Client: Which surface of the target, a Pedobacter rhodanese domain-containing protein, does this antibody Fv cover?

Target: MGEADITEIGGEELSVLMESSATLVVDVRELSELPKLNPKVIRQVPMSKFNTYLQTDIPQKNIVLLCQHGIRSVTAAEALNDKYGNTKNIYSLKGGIAKWQNYLKEVQR

Starting VH and VL: VH: EVQLQQSGTVLARPGTSVKMSCKASGYGATRRALHWVKQRPGQGLEWIGSIRMGSGSTNYKQKFKGKAKLTAVTSASTAYMEVNSLTNEDSAVYYCTRNEILIDMAYWGQGTLVTVSA VL: DIQMTQTTSSLSASLGDRVTIGCRASQDISLDLNWYQQKPDGAVRLLIYYASNLQSGVPSRFSGSGSGTHFSLTISNLEQEDIGTYFCHQGYSYPLTFGSGTKLEIK

The two are predicted to dock like this:
Amino acid sequence: MGEADITEIGGEELSVLMESSATLVVDVRELSELPKLNPKVIRQVPMSKFNTYLQTDIPQKNIVLLCQHGIRSVTAAEALNDKYGNTKNIYSLKGGIAKWQNYLKEVQR
Amino acid sequence: EVQLQQSGTVLARPGTSVKMSCKASGYGATRRALHWVKQRPGQGLEWIGSIRMGSGSTNYKQKFKGKAKLTAVTSASTAYMEVNSLTNEDSAVYYCTRNEILIDMAYWGQGTLVTVSA
Amino acid sequence: DIQMTQTTSSLSASLGDRVTIGCRASQDISLDLNWYQQKPDGAVRLLIYYASNLQSGVPSRFSGSGSGTHFSLTISNLEQEDIGTYFCHQGYSYPLTFGSGTKLEIK
């Protein structure tokens, strides 16, 4: 079994992935955290509710998780990778919003 | 339930290195992060760094970069930490601790006591 | 670096008491706060994760609350086995950091 692992990516690769309709970007921050991101572009699924989200079916081939500093998003990505393994590409934004603000300006509210 | 078994007590001289181990048993995700935590006598807990068991990817607290080296043998479910250039400041109990799905540092090993003395 | 402050380093209470241990983060860490218990023999276990969730196998007399910068661990109906040192921990930003600990003793 050649088991896939999650991939940690930067803002440049995130920008490229976001051009594809096969990509879902998930923000795992709690609703009160700033800065706010545009929900039409980035789906928000707080870590506090993420276990429930794991029960749903995600149609997209690429899933990118992000949070403020890229720690929680790795944890969430690992949970998705347990579910989807080799059937989807699972990514986490390394360093999170804090590191990649310039690449995220266009999706801020 | 994941159980973590750490290697035994080390008595070491200054200037040497020590390599300690942390073996996981029971079923659980082999790709979860495993952390190392230092506790000097009578002191609190200090995070050293972490390693993702599957990829070998590491994160270190700055003061431990170059001082501690984290490695893993995923097929044996075993993580290792090597601490070099030992001084009295390195005398401590060292814990390994592993994440569970969505839960940080959920399981803890029993600790490895390292005593550095001339 | 995020500093985690437990201003009470030692606490003495009687069996059956309700005890509250505080933890303050130097910046907003959302809900990313865990509580750990270290027994006198050195054994460490997780009690509460993500501010308020009770870990499996931990007695329900333990509870956690708070968000942002102020967090609390509450032990209701204190028992002898609760002797130990309690640490808060943030997973929000590297480096991961612990509070200095609150040692709990039974009168």

Consultant: It covers helical stretches around Phe50 and Ile71 to Asp82, plus loops bearing Glu3, Asp5, Glu30, Glu33 and His69. Numbering is sequential along each chain, not an antibody scheme. All structures and binding outcomes here are computed, not measured.

Client: Predict how VH R52H with VL Y94S affects complex formation.

Consultant: It is predicted to be disfavoured. VH Arg52's salt bridges to target Asp5 and Glu78 become hydrogen bonds, and VL Ser94 largely loses the tyrosine's packing on target Ile71. Either loss could matter. The start remains the incumbent.

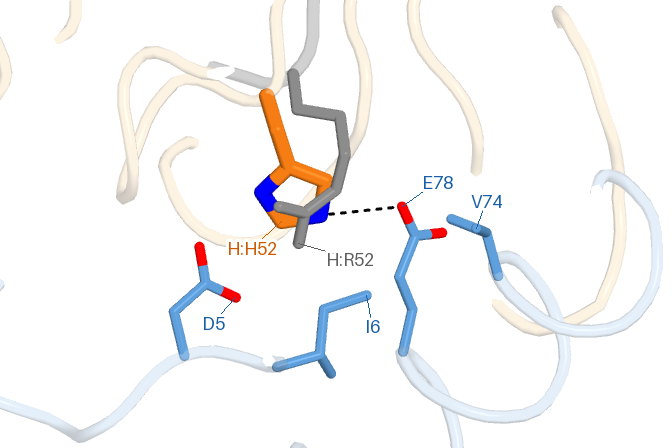
VH R52H near target Asp5, Ile6 and Glu78, with the old side chain gray, the new orange and target residues blue. Each close-up shows one of several predicted models, with close polar atoms joined by dashes; the text goes by what most predictions agree on, which may be fewer bonds.

Client: Before I order VH G54L with VL S93D, do they hurt binding?

Consultant: No, they are predicted to help. VH Leu54 packs against target Glu3 and Asp5, where glycine offers little, and VL Asp93 adds a hydrogen bond to target His69. Either may contribute, and this design becomes the incumbent.

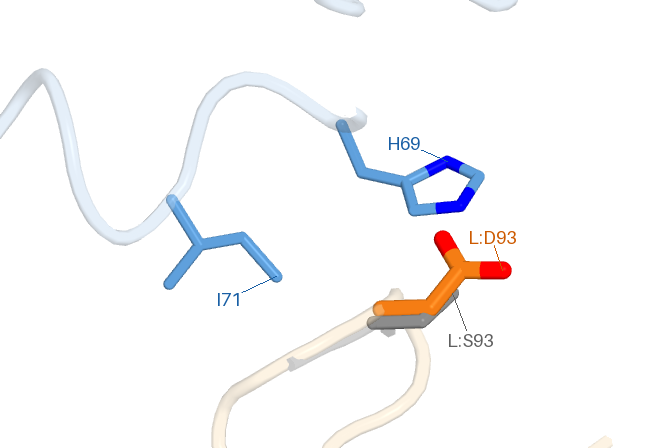
VL S93D near target His69 and Ile71.

Client: What is the expected outcome of VH Y27R with VL Y50A and Y92K?

Consultant: Probably much weaker binding, so the incumbent stays. VL Ala50 gives up the tyrosine's contacts with target Glu30, Met47, Ser48 and Arg72. VL Lys92 pairs with target Glu33 but leaves Gln68 and His69 and brings positive charge near Arg72. VH Arg27 finds no lasting partner.

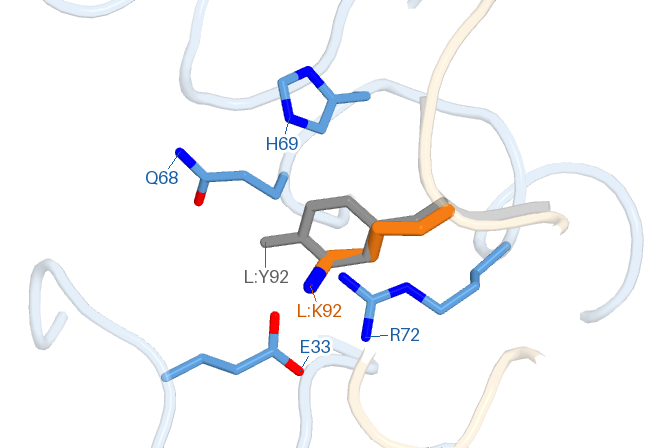
VL Y92K near target Glu33, His69 and Arg72.

Client: Predict the effect of VH L102N with VL D93R.

Consultant: Complex formation is predicted to be strongly disfavoured, with no reliable pose from which to read new contacts. The incumbent's VH Leu102 rests against target Met47, Phe50, Asn51 and Ala79, a largely nonpolar patch that may suit asparagine poorly. Replacing VL Asp93, the partner of target His69, could also hurt. Both changes are dropped.

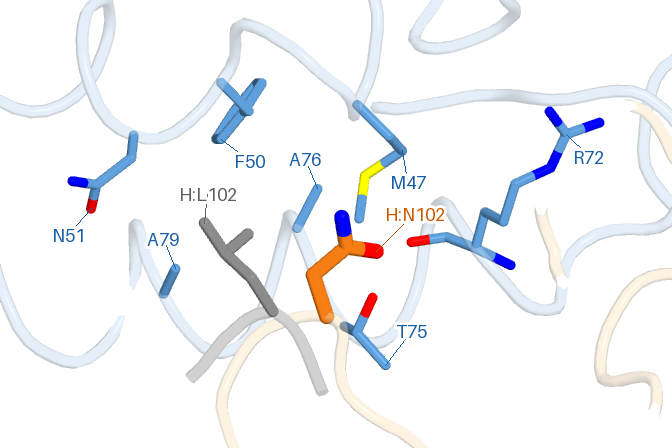
VH L102N, laid onto the incumbent's pose, near target Met47, Phe50 and Ala79.

Client: Would ordering VL S30D with Y92R cost me binding?

Consultant: Yes, predicted binding suffers, and neither is kept. VL Asp30 trades serine's hydrogen bond to target Glu33 for one to Ser32, putting acid beside acid. VL Arg92 bridges to Glu33 but sits near target Arg72. Like charges plausibly repel at both positions.

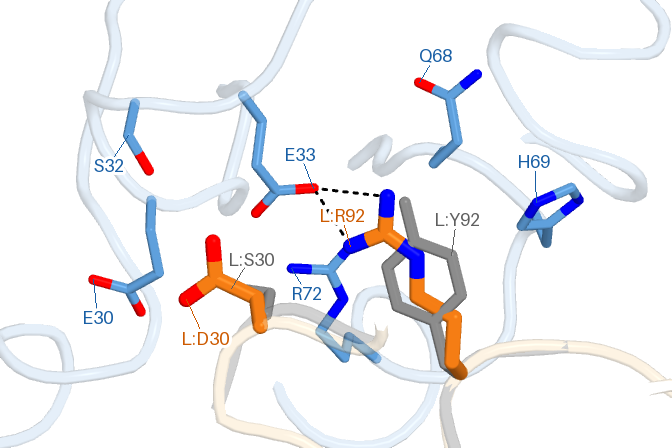
VL Y92R and S30D near target Ser32, Glu33 and Arg72.

Client: What do you expect from VH Y27R with VL Y50L?

Consultant: Probably unchanged binding, leaving the incumbent in place. VL Leu50 retains only target Met47 among the tyrosine's partners, and VH Arg27 again makes no stable contact. The tyrosine seems replaceable here, perhaps because leucine preserves some nonpolar packing.

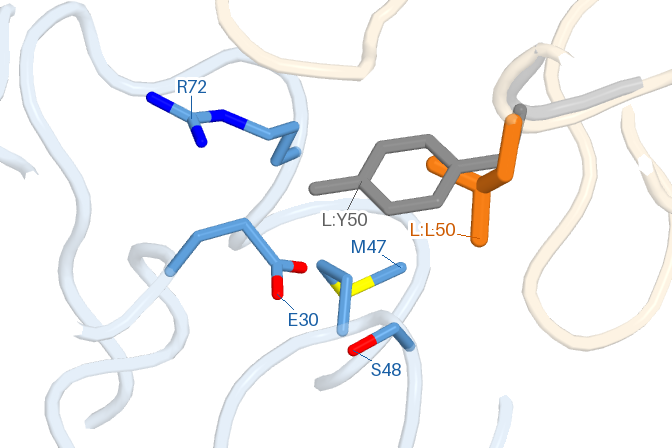
VL Y50L near target Glu30, Met47 and Arg72.

Client: Predict complex formation with VH L102A and VL Y92N.

Consultant: It is predicted to be disfavoured. VH Ala102 only grazes the patch that leucine covers, while VL Asn92 loses the ring's packing against target Gln68, His69 and Arg72. VL Asp93's hydrogen bond goes too. Lost surface contact is a likely cause, and the incumbent stands.

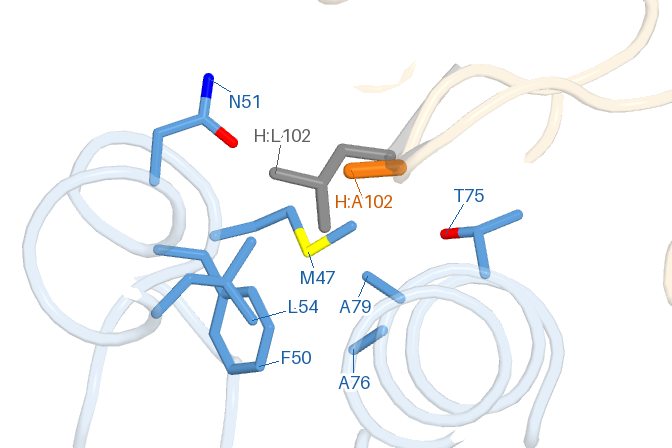
VH L102A near target Met47, Phe50 and Ala79.

Client: Before I order VH S55N with L102I, is there a penalty?

Consultant: Yes, binding is predicted to weaken, so neither is kept. VH position 55 only brushes target Asp5 either way. VH Ile102 keeps target Met47 and Asn51 but loses Phe50 and Ala79, suggesting that shape matters as well as hydrophobicity.

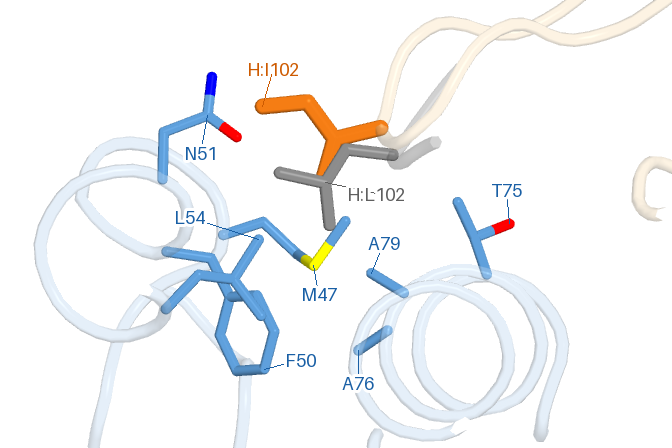
VH L102I near target Met47, Phe50, Asn51 and Ala79.

Client: What is the expected outcome of VH R52H with VL S30T?

Consultant: Probably greatly diminished binding, and the incumbent holds. VH His52 again replaces the salt bridges to target Asp5 and Glu78 with hydrogen bonds, while VL Thr30 loses serine's hydrogen bond to target Glu33. Both histidine designs fare worse, suggesting these acids prefer a full positive charge, though neither isolates the change.

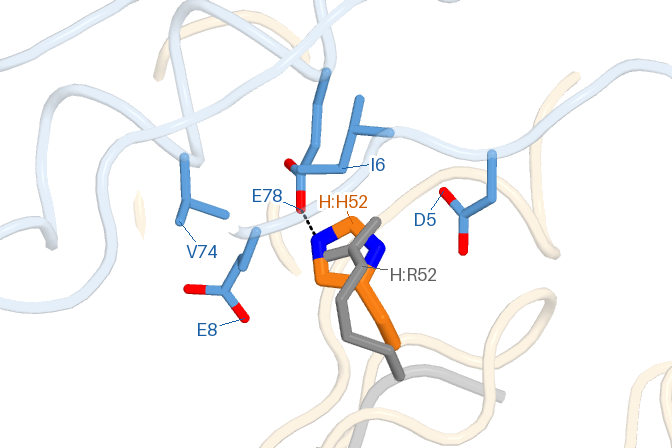
VH R52H near target Asp5, Val74 and Glu78.

Client: Predict the effect of VH T30L with VL G91Y.

Consultant: Complex formation is predicted to be favoured, making this the incumbent. VH Leu30 gives up a hydrogen bond to target Glu3, but VL Tyr91 packs against target Ile71, which glycine hardly reaches. VH Leu102 also gains a backbone hydrogen bond with target Thr75. These gains may outweigh the loss.

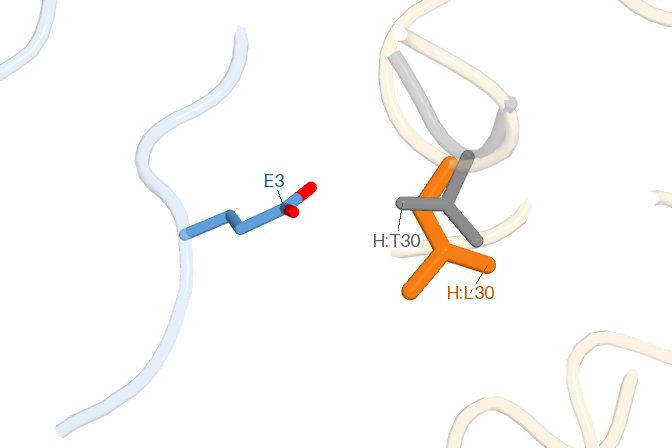
VH T30L near target Glu3.

Client: If I order VH R31G with VL Y50K, does binding suffer?

Consultant: Yes, according to the prediction, so both are dropped. VH Gly31 forfeits salt bridges to target Glu3 and Asp82. VL Lys50 only skims target Met47, without the tyrosine's hydrogen bond to Glu30. Lost charge pairing, lost packing or both could explain it.

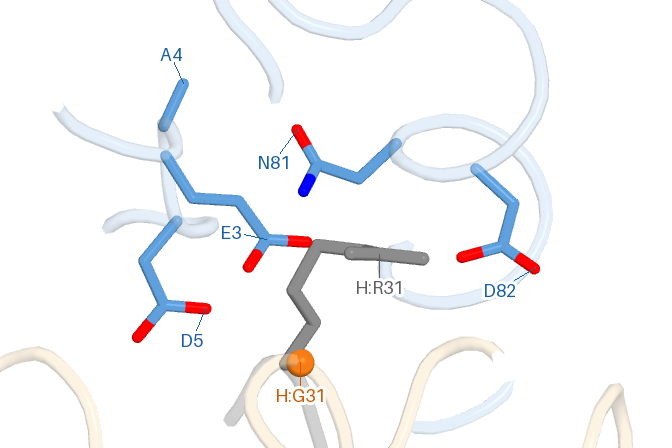
VH R31G near target Glu3, Asp5 and Asp82.

Client: What do you expect from VH L54I with VL Y91Q?

Consultant: Probably unchanged binding, so the incumbent continues. VH Ile54 covers target Glu3 and Asp5 as leucine does. VL Gln91 loosens the contact with target Ile71, and the backbone bond to Thr75 disappears, so neither contact looks essential.

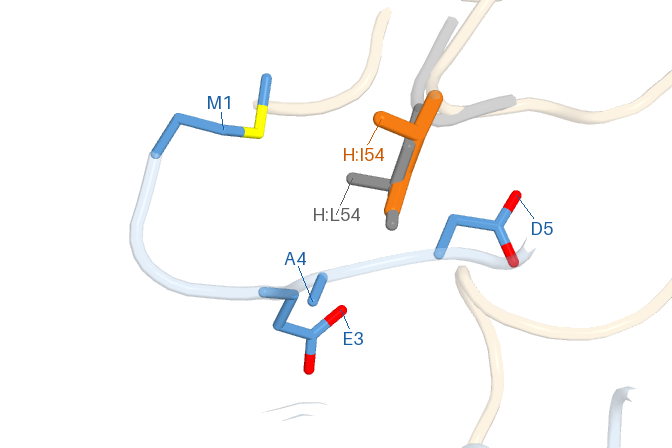
VH L54I near target Glu3 and Asp5.

Client: Predict complex formation with VH N99G, VH E100G and VL D32A.

Consultant: It is predicted to be favoured, and this design becomes the incumbent. The replaced VH side chains make only marginal contacts, and VL Ala32 surrenders a salt bridge to target Arg72. However, VH Arg32 gains one to target Glu78, VH Tyr27 hydrogen-bonds to Asp82, and VH Leu102 reaches target Leu54. Removing VH Glu100 may ease repulsion near Glu78, or the glycines may let the loop resettle.

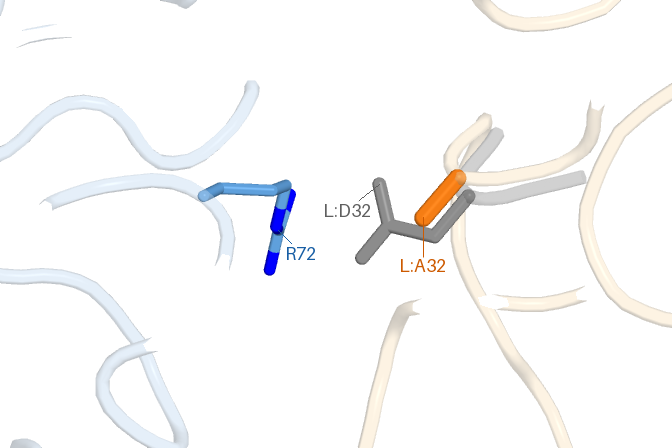
VL D32A near target Arg72.

Client: Before I order VL S30H with Y94V, do they hurt?

Consultant: No, they are predicted to be essentially neutral, and neither is adopted. VL His30 still lies against target Glu33 without serine's hydrogen bond. VL Val94 preserves packing on target Ile71, so a smaller nonpolar group seems sufficient.

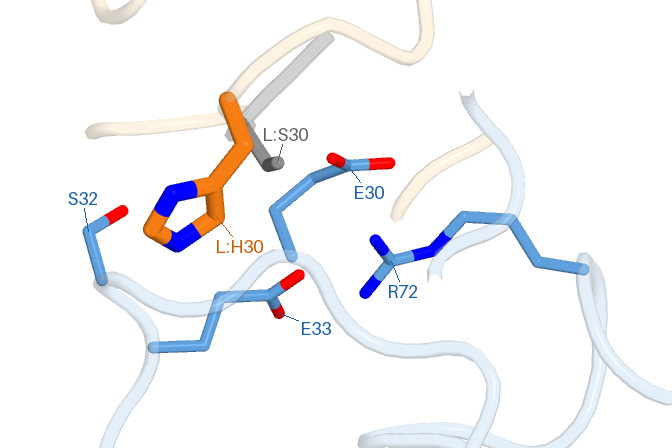
VL S30H near target Glu30 and Glu33.

Client: What is the expected outcome of VH L30R with VL Y92G?

Consultant: Probably unchanged binding, and the incumbent stays. VH Arg30 adds a salt bridge to target Glu3, while VL Gly92 loses packing on target Gln68, His69 and Arg72. The effects may cancel, or the ring may matter less than its contacts suggest.

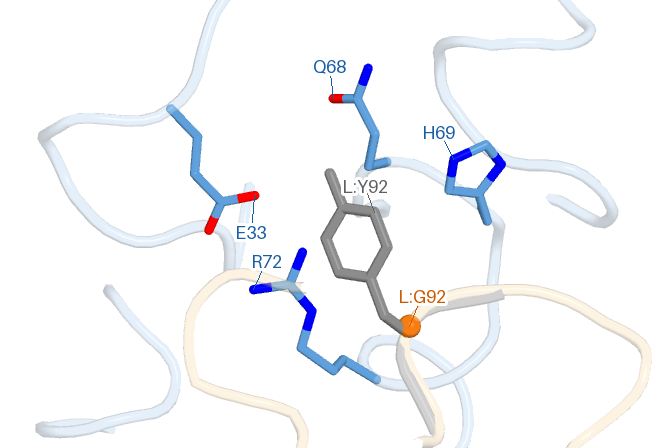
VL Y92G near target Gln68, His69 and Arg72.

Client: Predict the effect of VH L54K with VL A32W.

Consultant: Complex formation is predicted to be disfavoured, so both are dropped. VH Lys54 adds a hydrogen bond to target Glu3's backbone, and VL Trp32 gains packing on target Glu30, Met47 and Arg72. Yet VH Arg31 loses its bridge to Glu3, and VL Ser30 its bond to Glu33. The newcomers may displace useful neighbours.

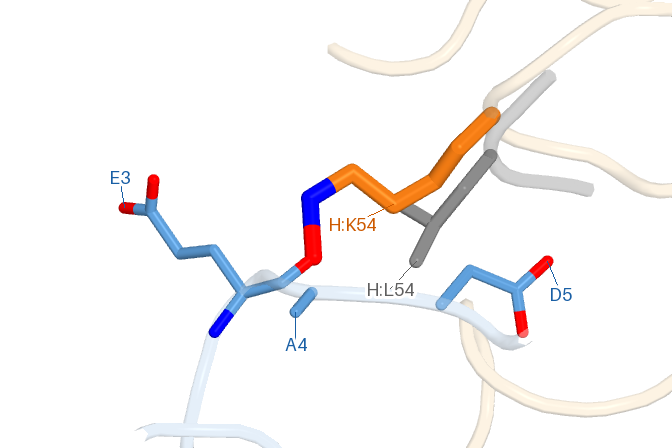
VH L54K near target Glu3, Ala4 and Asp5.

Client: Which design is best overall?

Consultant: The incumbent, carrying VH T30L, G54L, N99G and E100G with VL D32A, G91Y and S93D. It is predicted to bind far better than the start, with a confidently modelled interface.

Final VH and VL: VH: EVQLQQSGTVLARPGTSVKMSCKASGYGALRRALHWVKQRPGQGLEWIGSIRMLSGSTNYKQKFKGKAKLTAVTSASTAYMEVNSLTNEDSAVYYCTRGGILIDMAYWGQGTLVTVSA VL: DIQMTQTTSSLSASLGDRVTIGCRASQDISLALNWYQQKPDGAVRLLIYYASNLQSGVPSRFSGSGSGTHFSLTISNLEQEDIGTYFCHQYYDYPLTFGSGTKLEIK

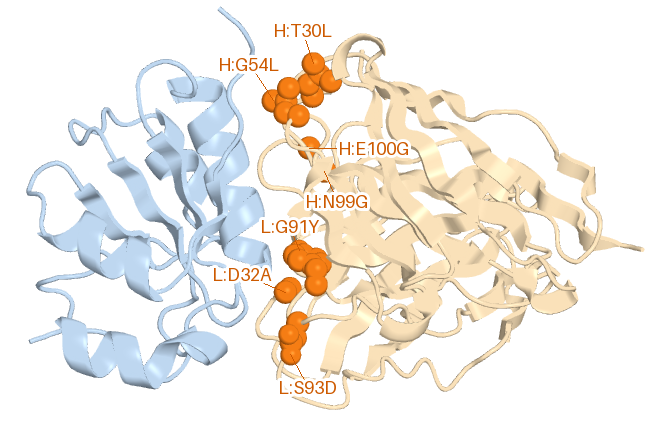
The whole final complex, with the target pale blue, the binder pale orange and side chains that differ from the start as orange spheres.

Client: What does this target want from a binder?

Consultant: The predictions favour arginines at VH 31, 32 and 52 facing target Glu3, Asp5, Glu78 and Asp82, and leucine at VH 102 against target Phe50, Asn51, Leu54 and Ala79. Leucine or isoleucine suits VH 54, and small residues suit VH 99, VH 100 and VL 32. Along target Glu30, Met47 and His69 to Arg72, they favour packing from VL tyrosines 50, 91, 92 and 94, though each is replaceable in some design, with VL Asp93 bonding to His69.

They argue against removing the positive charge at VH 31 or 52, replacing VH Leu102, or placing like charges near target Glu33 and Arg72. Because changes always come in groups, each single-position preference remains an inference.